# A minibinder against a Nocardia WYL domain-containing protein

The site on this WYL domain-containing protein from Nocardia poses a problem of mixed chemistry. Its helices offer leucine, valine and tryptophan for burial, while neighbouring loops present backbone groups, threonines and acidic side chains. A 93-residue minibinder must cover the greasy surface without stranding the polar groups.

Target sequence: MGSLTKSFAPPTGFEPAAHLLSALATAPYRHEVSIRVQGTLTQVRALLPATIATVREIDSPPPDTRPWVRVRIRAEQLDWIPPVLAGLNRPFVIEHPDILNDAVRALARRLTAAADESETHG

Starting binder: SKWKRALRKVVDALREVLRKGFSPKALKNAIKKINDAIKAVDEDEGLSEERKEAIKLLLRLIREELEGVLSGKNKNPNLYYIIRHDIDKIERV

This is the structural model for those sequences.
């Protein structure tokens, strides 16, 4: 339920609350993150509130006809983003920064190793 | 300034929410500090109306997050990281 908040219903793809909040910082964040996520604006916003991210609708990548959104996050540290992305339980594609892909791969390797270790000690 | 000091108290209270695992006492205290900060921002004579509205919006959204936890309506699995980012955002105001 909406972000300026629930009762404001702007045009699709525009979020006045997130836009207004994006102008608050007086010092730049070290990182700007851009990620495409499968889901409607409502579905993704429920997991990534306006305090964290701007979210806007985008065209689906063919042949997928399901809705997709673009998520933009400005962050001082990137360490929290891979676990948050895992927790979405939705397909996503990292657009930038490239080092975030490495962090996601590292998380996947650690989880795989933990699962493998558990099976050998079971 | 009074509004900046109020924001620092919000930050401290949010850090306590994280440290205490979202205890109801810590949540209620953070909401109180947020309410105090909204008032301090609203009463400030140096901030532009545009900045006042943006800061108050940020604070109200964070308050909604915390109230949702108290009521059981906010089950976001990423809430810890959301609050950490909220703190970072306040500190950059």
């Amino acid at each position: 339920m909406g972000s300026l908040t629930k009762s404001f219903a702007p045009p699709t793809g525009f979020e006045p609350a997130a836009h207004l909040l994006s102008a608050l910082a007086t010092a730049p964040y070290r990182h700007e993150v851009s990620i495409r996520v499968q889901g409607t604006l409502t579905q993704v916003r429920a997991l990534l509130p306006a305090t964290i991210a701007t979210v806007r609708e985008i065209d689906s990548p063919p042949p997928d006809t399901r809705p997709w959104v673009r998520v933009r996050i400005r962050a001082e540290q990137l360490d929290w983003i891979p676990p948050v992305l895992a927790g979405l339980n939705r397909p996503f594609v990292i657009e930038h920064p490239d080092i975030l892909n490495d962090a996601v791969r590292a998380l996947a390797r650690r989880l795989t190793a933990a699962a493998d270790e558990s099976e050998t000690h079971g | 300034s009074k509004w900046k000091r109020a924001l620092r108290k919000v930050v401290d209270a949010l850090r306590e929410v994280l440290r205490k695992g979202f205890s109801p006492k810590a949540l209620k205290n953070a909401i109180k500090k947020i309410n105090d900060a909204i008032k301090a921002v609203d009463e400030d004579e140096g901030l532009s109306e545009e900045r006042k509205e943006a800061i108050k919006l940020l604070l109200r959204l964070i308050r909604e997050e915390l109230e949702g936890v108290l009521s059981g309506k906010n089950k976001n699995p990423n809430l810890y990281y959301i609050i950490r980012h909220d703190i970072d955002k306040i500190e950059r105001v």

Nothing here has been measured: both structures and outcomes come from computational prediction. Each mutant is built on, and compared with, the best design so far.

## The face of helix 3

The first mutant combines A54N, L57F and E64R. The binder's Ala54 rests on target Leu20 and Leu24, its Leu57 meets target Ala17, Leu20 and Leu21, and its Glu64 has no stable partner. The combination is predicted to be severely damaging. No reliable bound arrangement emerges, so although added polarity and bulk may disrupt the leucine patch, no single edit can be blamed.

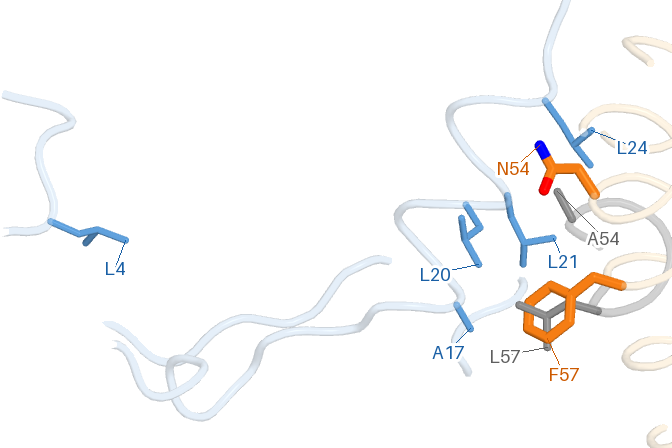
L57F and A54N beside target Ala17, Leu20, Leu21 and Leu24, with old side chains gray, new ones orange and target residues blue. Throughout, dashed lines are the polar contacts of just the one model drawn; the text goes by what most predictions agree on, which may be fewer bonds.

E53K reverses the charge of a binder residue that only grazes target Leu20. Predicted binding is essentially unchanged, and the edit is not kept. The lysine makes equally little contact, probably leaving either charge in solvent.

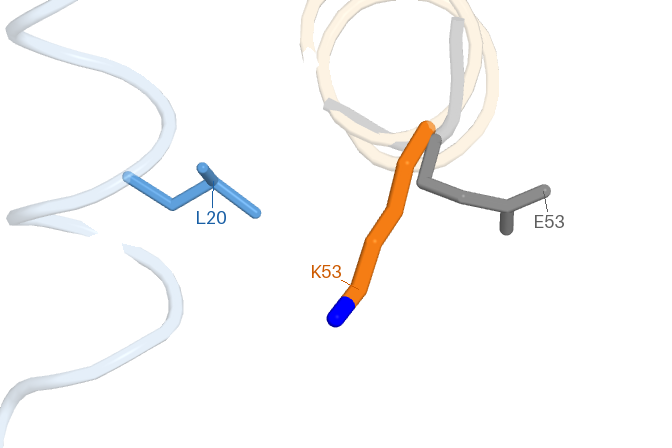
E53K beside target Leu20.

## The two ends of helix 4

R92M replaces a binder arginine that lies against target Ala25, Tyr29 and Glu76, forms a salt bridge with Glu76, and hydrogen-bonds through its backbone to target Thr26. This mutant ranks worse. Methionine preserves the packing and backbone bonds but not the salt bridge, suggesting that Glu76 prefers a polar partner. Binder Leu58 also loses target Thr51.

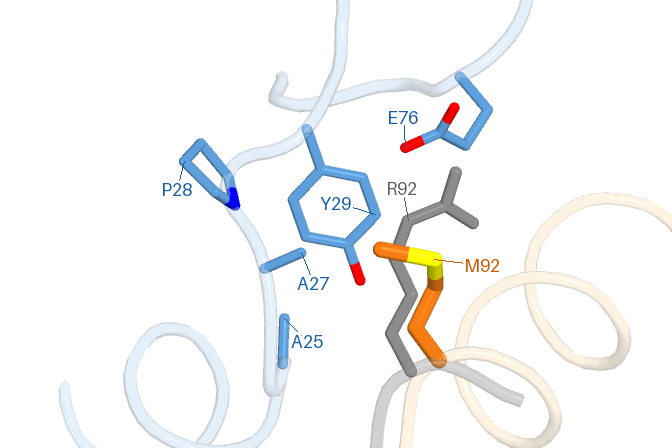
R92M with target Ala25, Tyr29 and Glu76.

R92G removes that same side chain, with its packing and salt bridge, altogether. Affinity is expected to fall sharply, and the complex can no longer be modelled with confidence. Glycine may both vacate the contact surface and loosen the helix end that presents backbone to target Thr26.

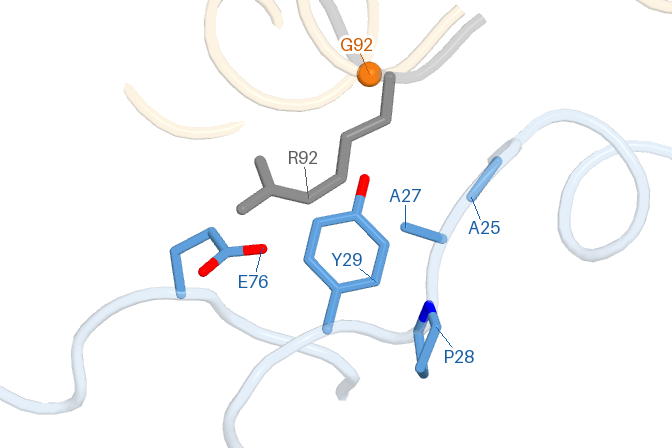
R92G with target Ala25, Tyr29 and Glu76.

In the loop before helix 4, N78F replaces a binder asparagine that touches only target Val84. The edit is predicted to be advantageous and is carried forward. The ring spans target Leu47, Val84 and Gly87, and binder Pro77 now reaches Leu47 too. Since glycine leaves room for a large neighbour, better hydrophobic burial likely outweighs the packing lost by binder Ala54, Tyr81 and His85.

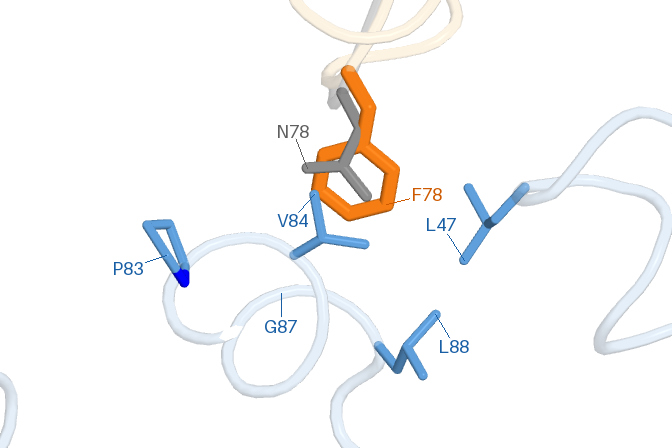
N78F among target Leu47, Val84, Gly87 and Leu88.

D88E lengthens a binder aspartate that skims target Tyr29 and Glu76. It is predicted to be harmless but offers no gain, so aspartate stays. The glutamate hydrogen-bonds to the backbone of target Glu76, while binder Arg84 loses its bond to target Gln77, perhaps an even trade.

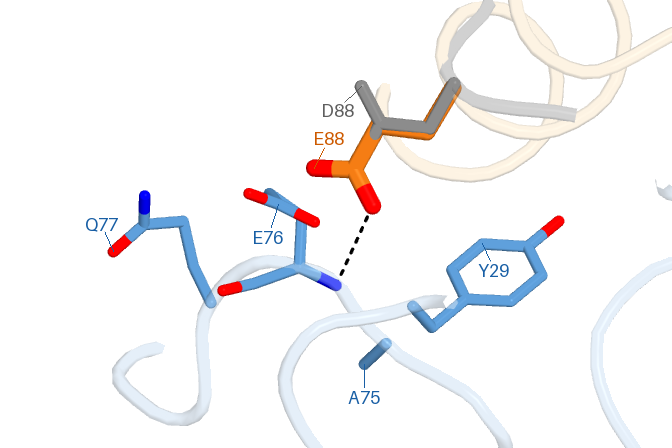
D88E near target Tyr29, Glu76 and Gln77.

## The loop and the hydrophobic patches

L57F, F78V and D86N come together. In the binder, Leu57 contacts target Ala17 and Leu21, Phe78 covers target Leu47, Val84 and Gly87, and Asp86 hydrogen-bonds to target Thr51. Predicted binding is reduced. Phe57 adds target Leu20 and Asn86 keeps the Thr51 bond, but Val78 reaches only Val84. That smaller footprint is a plausible cause, though binder Arg84 and His85 also lose hydrogen bonds.

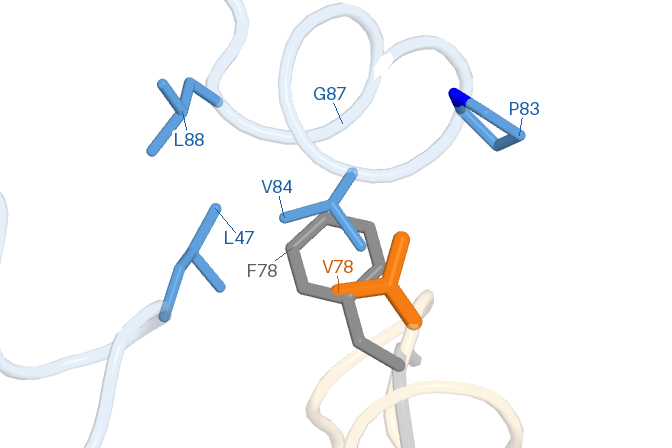
F78V with target Leu47, Val84 and Gly87.

Another mutant joins R51E, F78I and D88N, altering the binder's Arg51 bond to the backbone of target Leu24, its Phe78 patch, and Asp88's marginal contacts with target Tyr29 and Glu76. It ranks far worse. Glu51 touches Leu24 but cannot donate the hydrogen bond, Ile78 retains target Leu47 and Val84 without Gly87, and Asn88 just brushes Tyr29. The first two losses may compound each other.

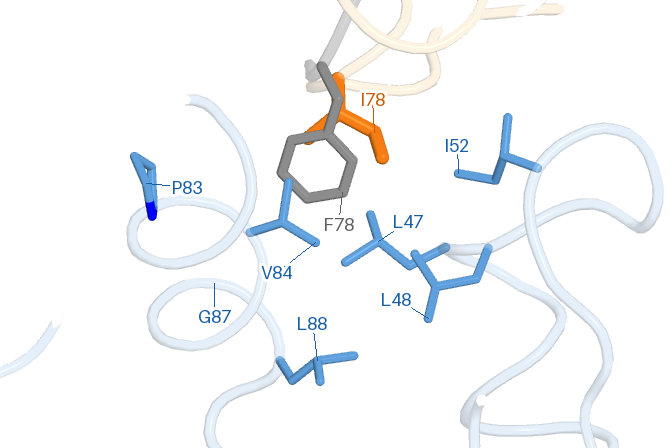
F78I with target Leu47, Val84, Gly87 and Leu88.

L57Q puts an amide where the binder's leucine meets target Ala17 and Leu21. This is expected to reduce affinity. Glutamine gives up both contacts and settles against target Leu20, presumably because a polar tip suits that nonpolar surface poorly.

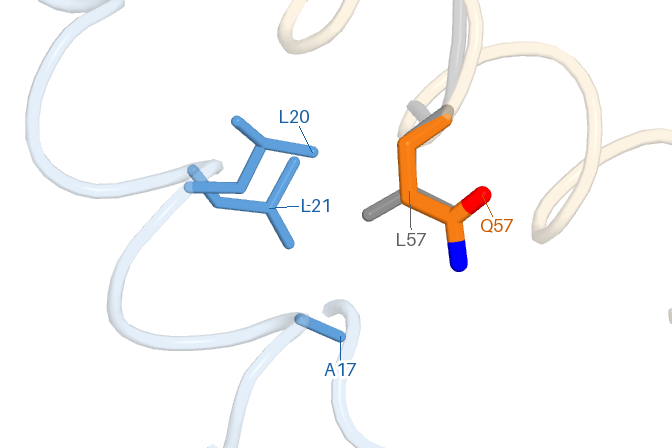
L57Q beside target Ala17, Leu20 and Leu21.

F78K swaps the binder's ring on target Leu47, Val84 and Gly87 for a flexible, charged chain. The prediction is that this is very harmful. Lysine holds only Val84, while binder Pro77 loses Leu47 and binder Asn76 loses its bond to that residue's backbone. The ring therefore seems to help seat the whole loop.

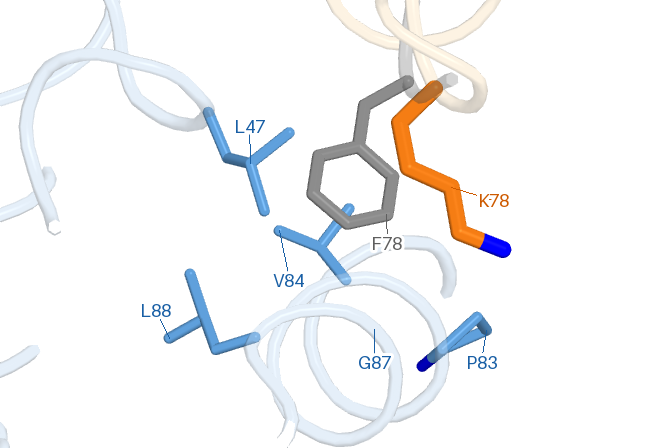
F78K with target Leu47, Val84 and Gly87.

## Across helices 3 and 4

L57A, E65V and K89I change the binder's Leu57, on target Ala17 and Leu21; Glu65, hydrogen-bonded to target Thr51; and Lys89, against Leu21 and Thr51. Together they are predicted to be damaging. Ala57 scarcely reaches target Leu20, Val65 has no consistent contact, and Ile89 keeps only Thr51. Binder Arg51 and Arg84 lose hydrogen bonds too, so the cost may be spread widely.

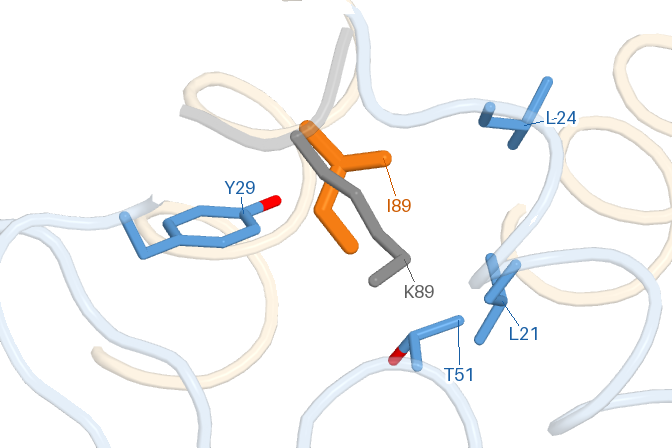
K89I near target Leu21, Tyr29 and Thr51.

Next are E53Y, I55L and R92H. Binder Glu53 has no steady partner here, Ile55 hardly meets target Leu24, and Arg92 holds the target's Ala25–Tyr29 loop and Glu76. Predicted binding is improved, and all three edits are retained. Tyr53 lies on target Leu20 and Leu55 on Leu24. His92 keeps a backbone bond to target Thr26, contacts Ala27 and Tyr29, and hydrogen-bonds to Glu76. Wider leucine coverage with a polar partner for Glu76 could explain the gain, but the contributions cannot be separated.

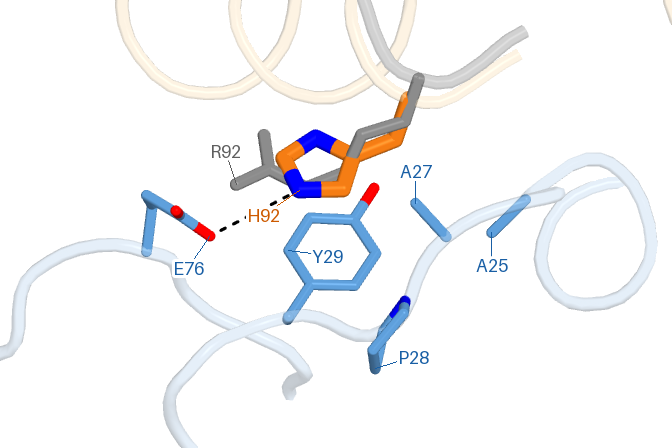
R92H with target Ala27, Tyr29 and Glu76.

K89A trims the binder lysine lying against target Leu21 and Thr51. The edit is expected to enhance affinity, and this becomes the best design so far. Alanine merely grazes target Tyr29, while binder His92 gains target Ala25. The contacts alone hardly explain this; removing a bulky charge beside Leu21 may let the helix settle.

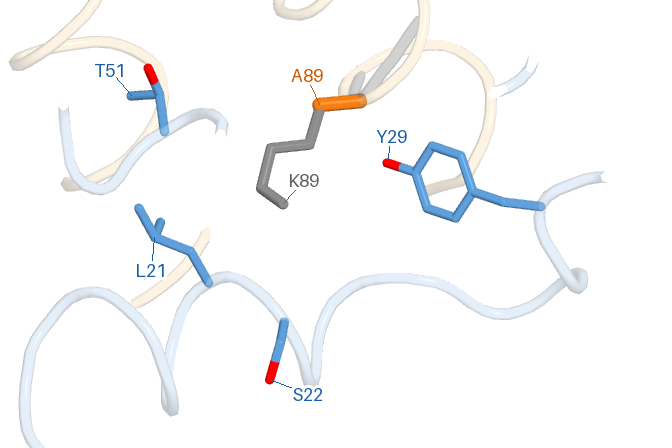
K89A near target Leu21, Tyr29 and Thr51.

L57V, Y81M and H85Y follow. Binder Leu57 sits on target Ala17 and Leu21, and Tyr81 on target Trp80 and Val84. Binder His85 contacts target Ile52 and Trp80 and bonds to the backbones of Thr51 and Arg74. The mutant ranks much worse. Val57 touches only target Leu20, Met81 keeps the same partners, and Tyr85 adds packing on target Tyr29 and Thr51 but loses the Thr51 hydrogen bond. Extra bulk apparently fails to offset these losses, though no edit is isolated.

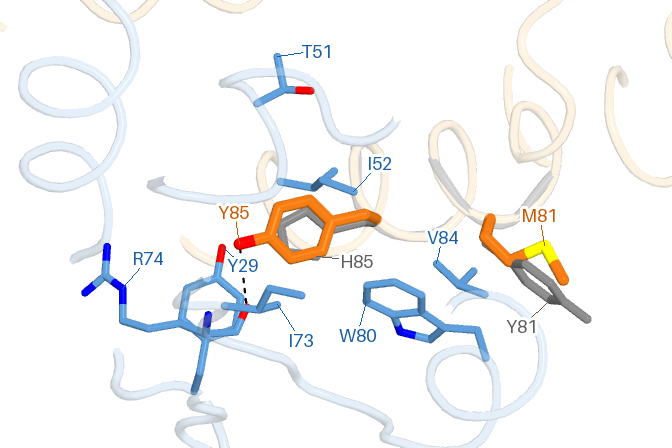
H85Y and Y81M among target Thr51, Ile52, Arg74, Trp80 and Val84.

## Around target Leu24 and the adjoining loop

R51K, D88E and V93L act on the binder's Arg51, bonded to the target Leu24 backbone; Asp88, now against target Glu76; and Val93, which contacts Leu24 and bonds through its backbone to target Thr26. Modelled affinity declines. Glu88 again bonds to the Glu76 backbone, but Lys51 and Leu93 lose their hydrogen bonds, and binder Leu57 and Leu58 each shed a leucine contact. Since D88E alone was tolerated earlier, the other two edits are likelier causes.

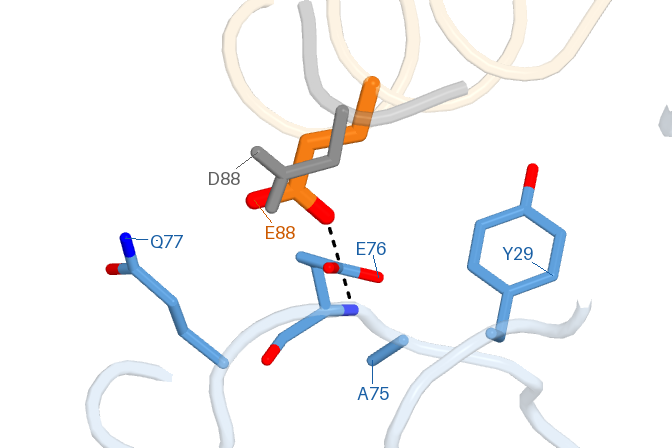
D88E beside target Tyr29, Glu76 and Gln77.

R51F, Y81M and H92Y replace the binder's Arg51 at the target Leu24 backbone, Tyr81 on target Trp80 and Val84, and His92 at the target's Thr26 loop and Glu76. Predicted binding is greatly reduced. Phe51 moves to target Leu21, and Met81 loses Val84. Tyr92 still bonds to Glu76 but trades the Thr26 bonds for one to the target Pro28 backbone. Binder Tyr53, Ala54 and Leu55 leave their usual partners, suggesting that helix 3 has shifted.

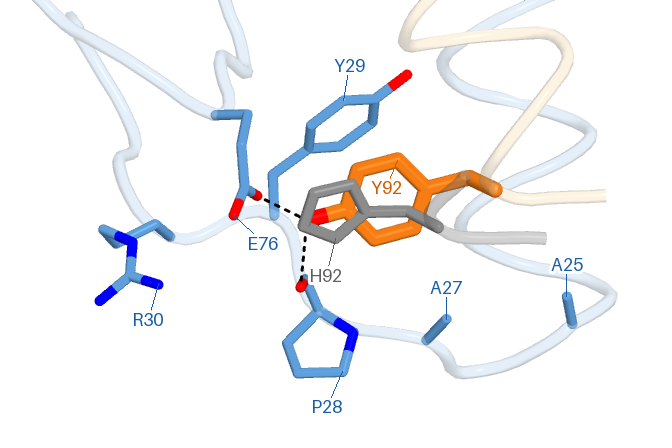
H92Y with target Ala27, Pro28, Tyr29 and Glu76.

## What this target asks of a binder

The best design overall carries E53Y, I55L, N78F, K89A and R92H. It ranks far better than the start, with a confidently predicted interface.

Final binder: SKWKRALRKVVDALREVLRKGFSPKALKNAIKKINDAIKAVDEDEGLSEERKYALKLLLRLIREELEGVLSGKNKNPFLYYIIRHDIDAIEHV

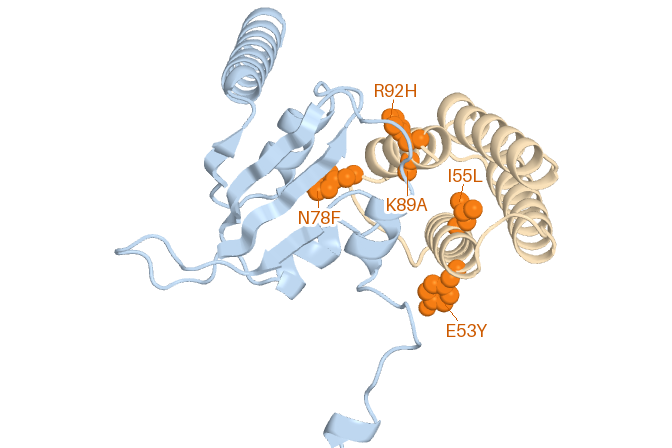
The final complex, target pale blue and binder pale orange, with side chains that differ from the start as orange spheres.

The predictions favor hydrophobic cover on two patches. Binder Phe78 spans target Leu47, Val84, Gly87 and Leu88, with binder Tyr81 nearby on target Trp80. On helix 3, binder Leu57 fits target Ala17 and Leu21, flanked by Tyr53, Ala54, Leu55 and Leu58 along the target's leucines. At binder position 89, alanine is preferred to lysine.

Around these patches, the models favor well-placed hydrogen bonds. Binder Arg51 reaches the target Leu24 backbone, binder His85 the target Thr51 and Arg74 backbones, and binder Glu65 and Asp86 also engage Thr51. Binder Arg84 pairs with target Asp79. Binder position 92 suits histidine or arginine, which can engage target Glu76 while the backbone stays paired with target Thr26.

The clearest things to avoid in the binder are lysine at 78, glutamine at 57, and glycine or methionine at 92. Smaller aliphatic residues at 57 or 78 and replacements of Arg51 also look unfavorable in the predictions, although they appear only alongside other edits.